Target, a NIPSNAP domain-containing protein from unclassified Candidatus Bathyarchaeota: MIYLVIIEKLTPQGRKDFKKVLEWQKRFDEWLMSHGATWKSVRHFVAEVGEPAYETWLEYPNYTAIDEDEERSKKFAQDPEFLELISPMGEWFQRVNSRIVKEI

Starting antibody Fv, numbered sequentially along each chain: VH: QVQLQQSGPELVKPGVSVKISCKASGYTLTRYFMYWVKQRPGQGLEWIGWIFPKNGRTKYNEKFKGKATLTADTSSSTASMQLSSLTSEDSAVYFCARWAEGGMDYWGQGTSVTVSS VL: DIVLTQSPASLAVSLGQRATISCRASESLLSFYYNVFNWYQQKPGQPPKLLIYRADNLASGIPARFSGSGSRTDFTLTINPVEADDVATYYCQQSDFAWTTFGSGTKLEIK

Backbone model:
């Protein structure tokens, strides 16, 4: 299994609004699933100890599934519903890094 | 057909504020992000921030927090940027640009701001 | 935050030849639902103009002699053949709505 790992930092506003962030995250995941997401599962984690982090782990069967998901997502950028959906992200998150990892 | 018309050039003294307007026509202002970009003479492009006019949400480049304030008036189809406490470092051309289809597809003509003592 | 390293800073190309401009992201652009990579052209006294969006899509009204390629960290703008109208500065851009970065620019000249 391959995982796309997205690591973000909650802003002060994101921490203040954390209940809203969780409700939004559920809607975002559901929107992606309904629009052809190729991942098998998605999980979100909040750092309990250490550097503040909000992690998203997307599980894919292989690299082809990642490439297919990327290709399908290209049309989202012109969808007004998607643009409104992502509009809170700038207020709540600061991106730290991302990586693809393979289970060994 | 899509057009972003910016307000005219500003020549101002240090310490004042200026408000740059960006009037949208040919599309629905509330459907897309509006980005603001700074360009100093002979320099590259620098992102200031964006606003999503439908809900008023904004994001600023940290460098511009406290300097720039982004607003939108949907009834007049106008996005605006206020620059406060101007210094010579704020002398630049400022652009508004619509974000659609994955990029800044339409740009305003630019507004020159000159801060002189 | 992602840093874009654009090269070369300037480029002189004969008419009818191929121009290649590179841009490297400091980390892989993997948040593809909202993370995009674009190219812009700016002629003196004009606003920038979108050439290429989402790495390899030609923007409306842009001639087919412009093309984009690349993924992850390495991206390329190709102009083939170069025409006199292409004298401009070219900027790469990355955006994920949380942060937007431009490259430092590449000036294209006709030699």
């Amino acid at each position: 299994m391959i995982y796309l790992v997205i690591i973000e930092k909650l802003t002060p506003q994101g921490r203040k609004d954390f209940k809203k962030v969780l409700e939004w995250q559920k809607r975002f995941d559901e929107w992606l699933m309904s629009h052809g997401a190729t991942w098998k599962s998605v999980r979100h984690f909040v750092a309990e100890v250490g550097e503040p982090a909000y992690e998203t782990w997307l599980e894919y069967p292989n690299y082809t599934a990642i490439d297919e998901d990327e290709e399908r997502s290209k049309k989202f950028a012109q969808d007004p519903e998607f643009l409104e959906l992502i509009s809170p992200m700038g207020e709540w998150f600061q991106r730290v890094n991302s990586r693809i990892v393979k289970e060994i | 057909q899509v057009q972003l018309q910016q307000s005219g050039p500003e020549l101002v003294k240090p310490g004042v504020s200026v408000k740059i307007s960006c009037k949208a026509s040919g599309y629905t202002l509330t459907r897309y992000f509006m980005y603001w970009v700074k360009q100093r003479p002979g320099q590259g492009l620098e992102w200031i921030g964006w606003i999503f006019p439908k809900n008023g949400r904004t994001k600023y480049n940290e460098k511009f927090k406290g300097k720039a304030t982004l607003t939108a008036d949907t009834s007049s189809s106008t996005a605006s940027m206020q620059l406060s406490s101007l210094t010579s470092e704020d002398s630049a051309v400022y652009f508004c640009a619509r974000w659609a289809e994955g990029g800044m597809d339409y740009w305003g003509q630019g507004t020159s701001v000159t801060v002189s003592s | 935050d992602i840093v874009l390293t654009q090269s070369p800073a300037s480029l002189a190309v004969s008419l009818g030849q191929r121009a290649t401009i590179s841009c490297r992201a400091s980390e892989s652009l993997l948040s593809f639902y909202y993370n995009v990579f674009n190219w812009y052209q700016q002629k003196p006294g004009q606003p920038p103009k979108l050439l290429i969006y989402r790495a390899d899509n030609l923007a409306s009204g842009i001639p087919a002699r412009f093309s984009g390629s690349g993924s992850r960290t390495d991206f390329t703008l190709t102009i083939n053949p170069v025409e006199a109208d292409d004298v401009a500065t070219y900027y790469c851009q990355q955006s994920d709505f949380a942060w937007t970065t431009f490259g430092s620019g590449t000036k294209l000249e006709i030699k």

Every structure and binding outcome here is computed, not measured in an assay.

Heavy-chain R57N replaces an arginine that touches target Ser87 and Pro88 and pairs with Glu91. Light-chain R54P replaces one contacting target Ser73 and Lys74. Does this mutant enhance binding?

Result: No, predicted binding is about the same. The asparagine hydrogen-bonds to target Ser87 and the proline makes no lasting contact, so neither arginine seems essential. The starting design remains the template for editing.

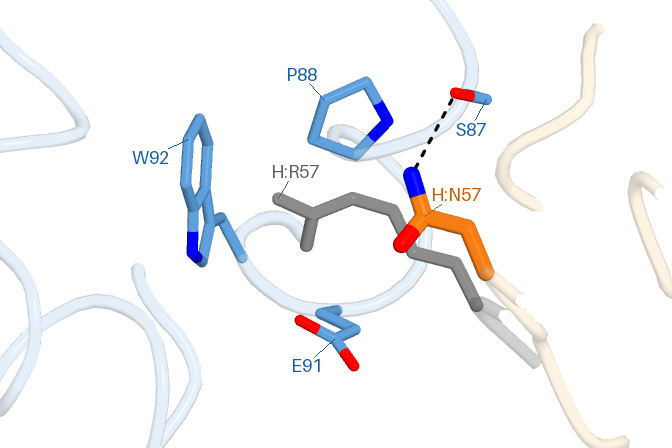
Heavy-chain R57N near target Ser87, Pro88 and Glu91, with the old side chain gray, the new orange and the target blue. Here and below, any dashes link polar atoms that lie close in one sampled model; the text counts only contacts that most of the models share.

Heavy-chain R57Y revisits that arginine, heavy-chain A100T replaces an alanine grazing target Ala77, and light-chain F97Y alters a ring against target Ile86. Does the combination help, hurt or do nothing?

Result: It is predicted to help greatly, and becomes the template. Heavy-chain Tyr57 lies across target Ser87, Pro88 and Glu91, and the threonine hydrogen-bonds to target Ala77's backbone. Light-chain Tyr97 hydrogen-bonds to target Glu8 and meets Met89 and Phe93. Any of these could contribute.

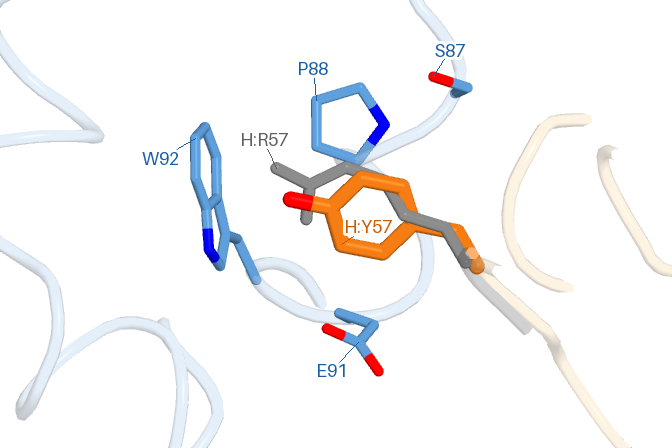
Heavy-chain R57Y near target Ser87, Pro88 and Glu91.

Would light-chain Y34V and A98S, at positions touching target Met89 and brushing Arg95 respectively, hurt binding?

Result: No, they are predicted to help, and both join the template. The valine fits against target Ile86 and Met89, while the serine hydrogen-bonds to target Gln94 and Arg95's backbone. Compact hydrophobic packing and added polar bonds are plausible reasons.

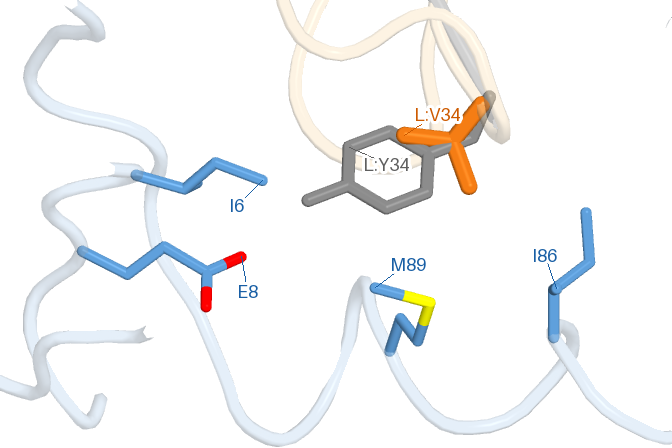
Light-chain Y34V near target Ile86 and Met89.

Light-chain F32R removes a ring from target Asp69 and Glu70. Light-chain Y33V removes one that sits against target Leu32, Ser73 and Phe76 and hydrogen-bonds to Trp39 and Asp69. Would this mutant outcompete the template?

Result: Plausibly not; they are modelled as evenly matched, and the template stays. The arginine pairs with target Glu8 and the valine finds target Phe28, Phe82, Ile86 and Met89, perhaps offsetting the losses.

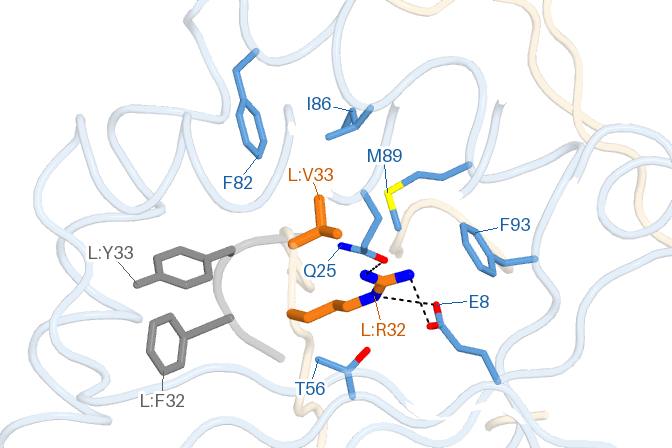
Light-chain F32R and Y33V near target Glu8, Phe82 and Met89, with the old binder overlaid on the new pose.

Imagine heavy-chain K54R at a salt bridge to target Glu84, heavy-chain Y57P over target Ser87, Pro88 and Glu91, and light-chain L30E against target Leu4, Ser98, Arg99 and Ile100. How would affinity compare?

Result: Predicted affinity is much lower. The bridge survives, but the proline loses target Pro88 and the glutamate keeps only target Leu4. Charge probably suits that partly hydrophobic patch poorly.

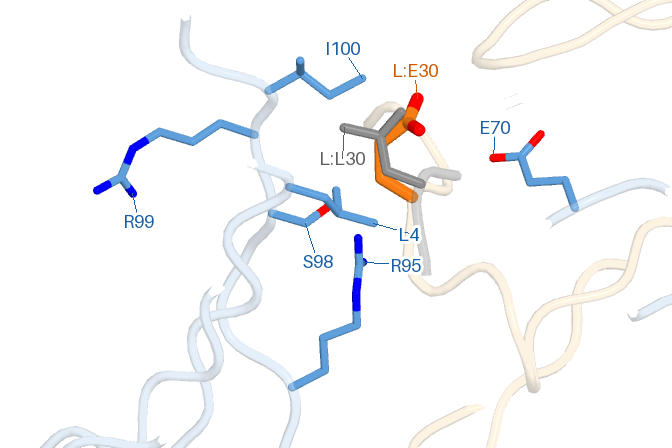
Light-chain L30E near target Leu4, Arg99 and Ile100.

Heavy-chain Y57Q removes the same tyrosine, while light-chain S31D and S98G replace serines at target Ile6 and at target Gln94 and Arg95. Do they impair binding?

Result: Yes, severely, in the prediction. The glutamine touches only target Pro88, the glycine loses the hydrogen bonds, and the aspartate sits near target Glu8, which likely repels it.

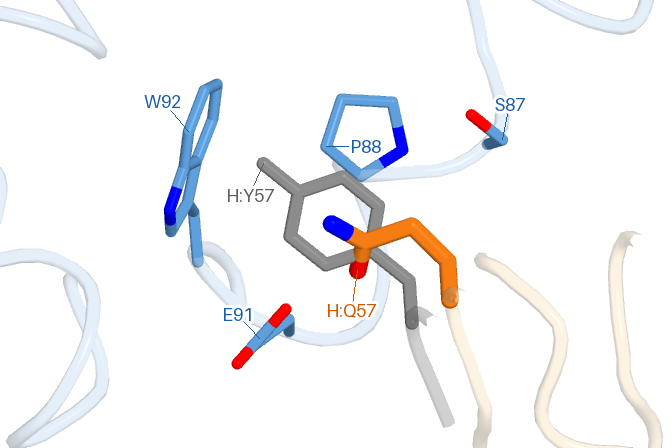
Heavy-chain Y57Q near target Ser87, Pro88 and Glu91.

Heavy-chain T100N changes a threonine now resting on target Leu83, and light-chain L30M changes the leucine spanning target Leu4 and Ser98 through Ile100. Do they enhance binding?

Result: No, they reduce predicted binding. The asparagine holds no stable contact and the methionine loses target Ser98, suggesting the original shapes fit better.

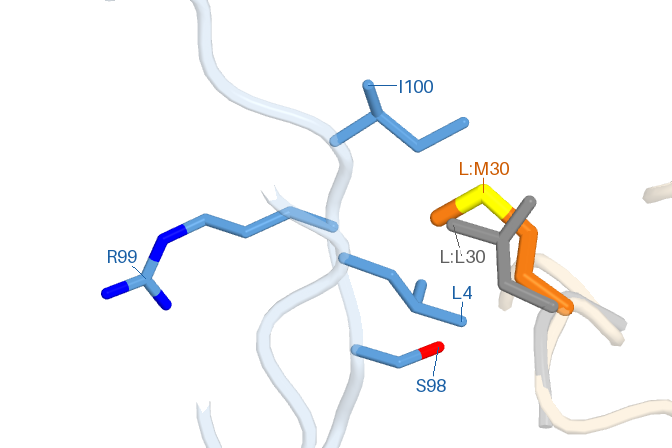
Light-chain L30M near target Leu4, Ser98 and Ile100.

Light-chain E27Q changes a glutamate paired with target Arg95, and light-chain S98H a serine bonded to target Gln94 and Arg95. Helpful, harmful or neutral?

Result: Very harmful, by prediction. Both new residues merely skim the target, so the broken polar network around its Arg95 is the likely cause.

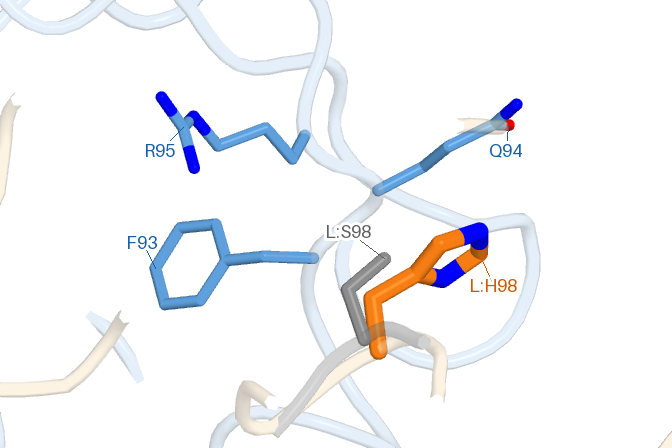
Light-chain S98H near target Phe93, Gln94 and Arg95.

Heavy-chain W50R replaces a ring on target Gly90. Light-chain D96V replaces another partner of target Arg95, and light-chain Y97F removes the hydroxyl bonded to target Glu8. Would they hurt?

Result: Yes, they are predicted to hurt badly. The arginine and valine scarcely reach the target, and the phenylalanine keeps only target Met89. Lost packing and polar bonds may both matter.

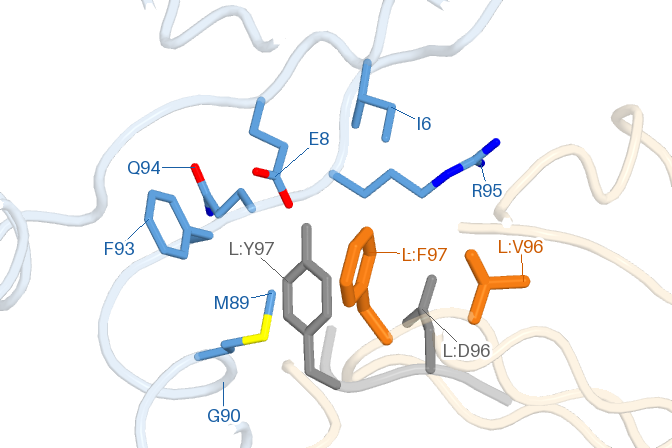
Light-chain Y97F and D96V near target Glu8, Met89 and Arg95.

Take heavy-chain Y57V over target Pro88, light-chain F32N against target Asp69 and Glu70, and light-chain D96Y at a bridge to target Arg95. Would this mutant outcompete the template?

Result: No, it is expected to lose by far. The new tyrosine hydrogen-bonds to target Glu8 and the asparagine meets target Ile6, apparently too little to offset the missing bridge and the valine's faint contact.

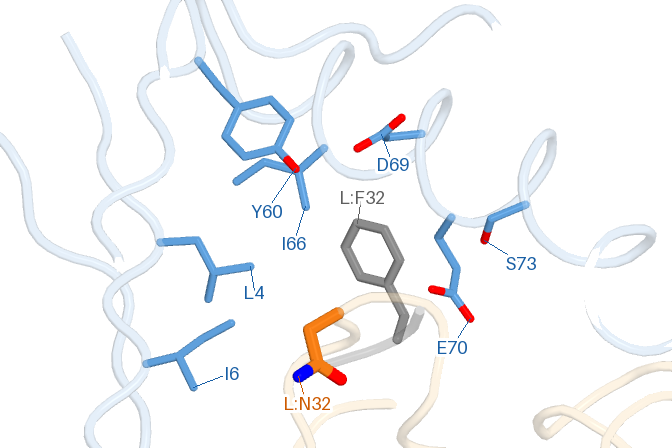
Light-chain F32N near target Ile6, Asp69 and Glu70.

Picture heavy-chain N55H at a hydrogen bond to target Ser87, heavy-chain T100Y beside target Leu83, and light-chain F32K against target Asp69 and Glu70. How would affinity compare?

Result: Computed affinity is lower. The histidine bonds to target Glu84 and the lysine to target Glu8, but the tyrosine finds no lasting partner. The binder shifts, shedding contacts with target Pro80 and Leu83, which may outweigh the gains.

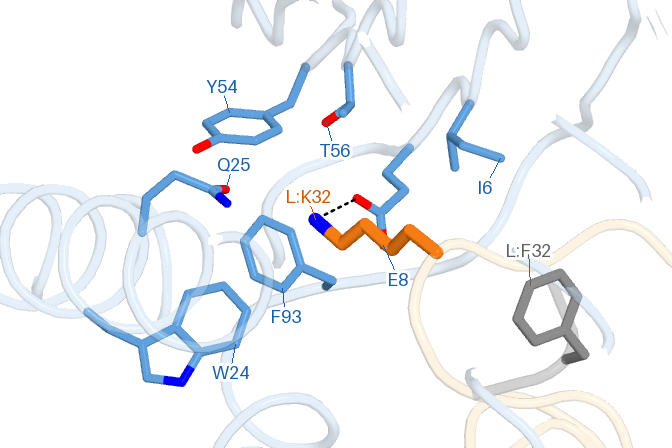
Light-chain F32K near target Ile6 and Glu8, with the old binder overlaid on the new pose.

Do heavy-chain Y57S over target Pro88, light-chain E27N at a bridge to target Arg95, and light-chain Y97K among target Glu8, Met89, Gly90 and Phe93 impair binding?

Result: Yes, modelled binding falls sharply. The serine and asparagine make only glancing contact, and the lysine rests on target Ile86 without pairing with Glu8. Three useful anchors seem to go at once.

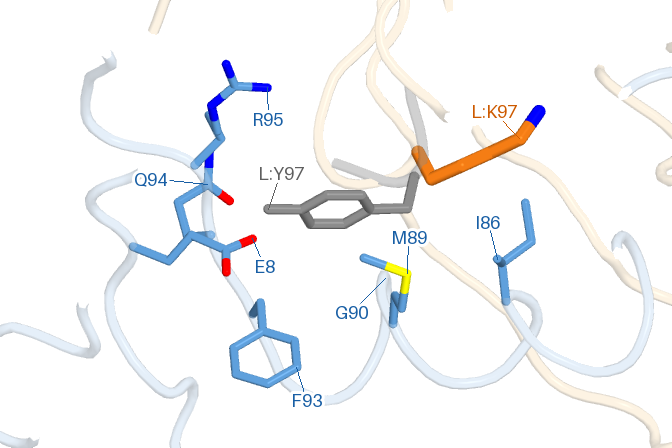
Light-chain Y97K near target Glu8, Ile86 and Met89.

Heavy-chain K54Y replaces the lysine paired with target Glu84, and light-chain Y33Q the tyrosine among target Leu32, Trp39, Asp69 and Phe76. Do they enhance binding?

Result: No, predicted binding is greatly reduced. The new tyrosine touches target Glu84 but cannot form a salt bridge. The glutamine hydrogen-bonds to target Glu70 and Ser73 but misses Leu32, Trp39 and Phe76. Either loss could be responsible.

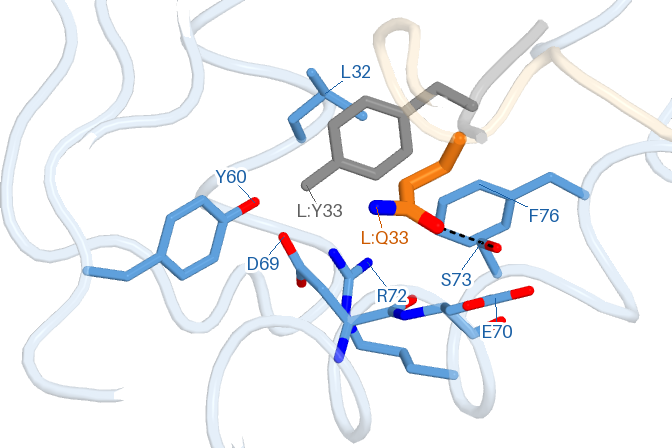
Light-chain Y33Q near target Leu32, Asp69, Ser73 and Phe76.

Heavy-chain T58Y changes a residue whose backbone bonds to target Glu91, heavy-chain E101P one against target Ala77 and Phe82, and light-chain F32R the ring on target Asp69 and Glu70. Do they help, hurt or neither?

Result: They are predicted to hurt. The proline adds target Leu83 and the arginine pairs with target Glu8, but the Glu91 bond disappears, as does a bridge from light-chain Arg72 to target Glu70. These mixed changes offer no clear explanation.

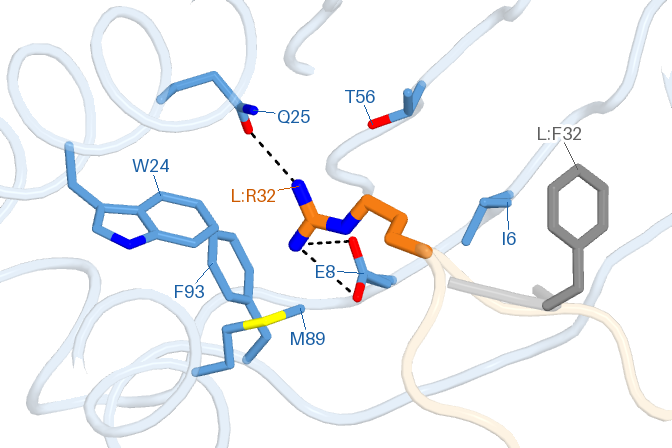
Light-chain F32R near target Glu8, Trp24 and Gln25, with the old binder overlaid on the new pose.

Heavy-chain K59Y replaces a lysine hydrogen-bonded to target Gly90 and Gln94, and light-chain Y33V again removes the tyrosine bonded to target Trp39 and Asp69. Would they hurt?

Result: Yes, a large loss is predicted. Those bonds vanish, the binder shifts, and the valine settles on target Phe82, Ile86 and Met89. Since Y33V is tolerated alongside light-chain F32R, losing the lysine or lacking that arginine may make the difference.

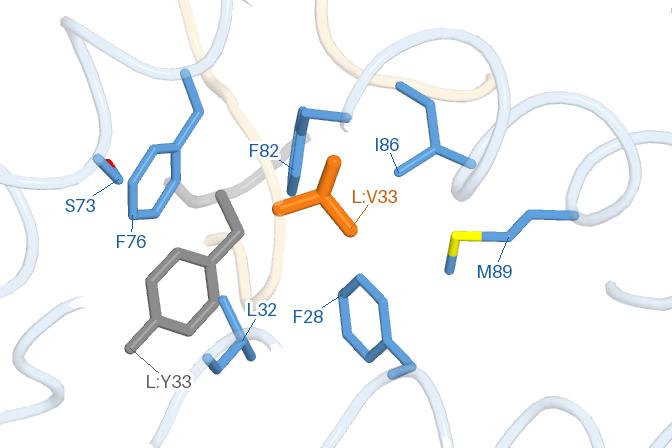
Light-chain Y33V near target Phe76, Phe82, Ile86 and Met89.

Heavy-chain R31N, E101L and G102A change, in turn, an arginine on target Pro80, a glutamate against target Ala77 and Phe82, and a glycine grazing target Ala77. Would this mutant outcompete the template?

Result: Yes, it is expected to, and all three edits carry forward. The asparagine keeps target Pro80 and the alanine meets target Gln78. The leucine makes a backbone hydrogen bond with target Ala77 and nestles against Phe82, Leu83 and Ile86, a greasy patch that probably prefers it to an acid.

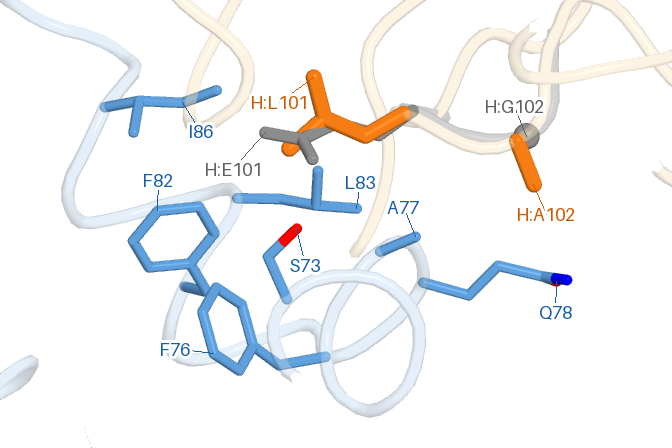
Heavy-chain E101L and G102A near target Ala77, Gln78, Phe82 and Ile86.

Imagine heavy-chain T100M against target Gln78 and Leu83, heavy-chain A102Y also at Gln78, and light-chain E27Q at a bridge to target Arg95. How would affinity compare?

Result: Modelled affinity is lower. The tyrosine adds target Ala77, but the methionine loses target Leu83, and the glutamine trades the bridge for a presumably weaker hydrogen bond to target Val96's backbone.

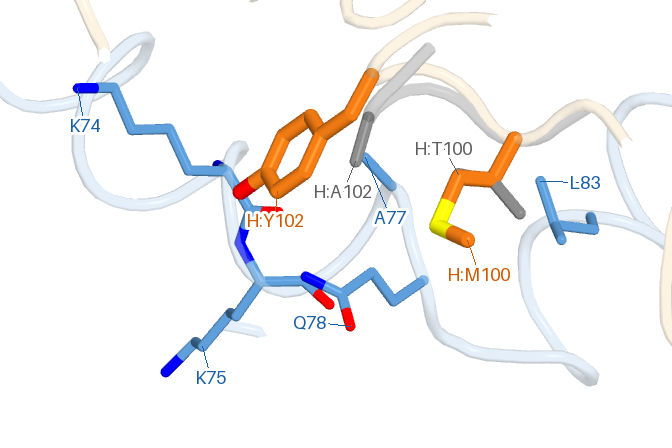
Heavy-chain A102Y and T100M near target Ala77, Gln78 and Leu83.

Heavy-chain F52G removes a ring from target Leu83, Glu84 and Ser87, heavy-chain Y57D one from target Pro88 and Glu91, and light-chain Y97K one bonded to target Glu8. Do they impair binding?

Result: Yes, predicted binding is heavily impaired. The glycine loses contact, the lysine keeps only target Met89, and the aspartate approaches target Glu91, probably adding repulsion to lost packing.

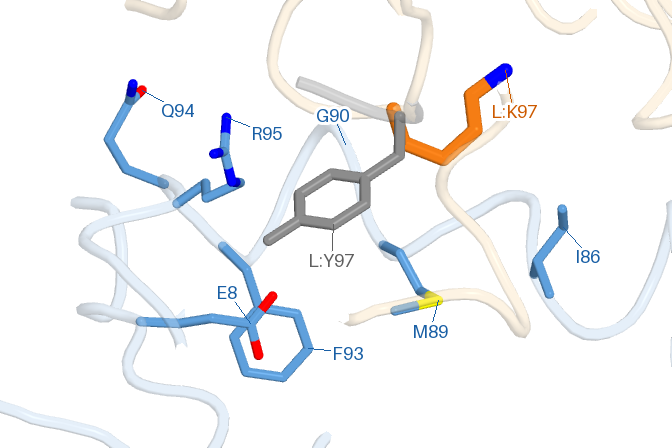
Light-chain Y97K near target Glu8, Met89 and Phe93.

The best design carries heavy-chain R31N, R57Y, A100T, E101L and G102A with light-chain Y34V, F97Y and A98S. It is predicted to bind far better than the start, with a confidently modelled interface.

Its sequence: VH: QVQLQQSGPELVKPGVSVKISCKASGYTLTNYFMYWVKQRPGQGLEWIGWIFPKNGYTKYNEKFKGKATLTADTSSSTASMQLSSLTSEDSAVYFCARWTLAGMDYWGQGTSVTVSS VL: DIVLTQSPASLAVSLGQRATISCRASESLLSFYVNVFNWYQQKPGQPPKLLIYRADNLASGIPARFSGSGSRTDFTLTINPVEADDVATYYCQQSDYSWTTFGSGTKLEIK

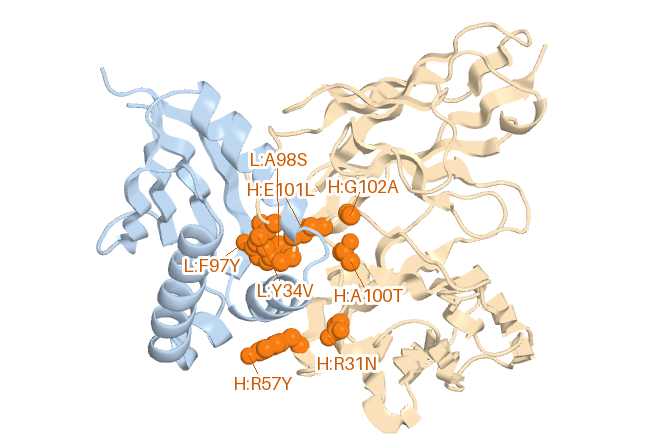
The final complex, with the target pale blue, the binder pale orange and the changed side chains as orange spheres.

What does this target want? Edits come in groups, so individual roles are inferred. On the heavy chain, the predictions favor aromatic Phe52 and Tyr57 along the target's helical surface, hydrophobic Leu101 beside a compact Thr100, and Lys54 and Lys59 for polar bonds.

On the light chain, they favor Tyr97 for packing and reaching target Glu8, acidic Glu27 and Asp96 with a small, polar Ser98 around target Arg95, and hydrophobic Leu30 and Val34. Light-chain Tyr33 looks worth keeping, though valine there with arginine at 32 does about as well.

The predictions disfavor mutants that strip the heavy-chain rings, break the network around target Arg95, place acids near target Glu8 or Glu91, or put charge on hydrophobic patches. Gaining a salt bridge to target Glu8 does not ensure better predicted binding.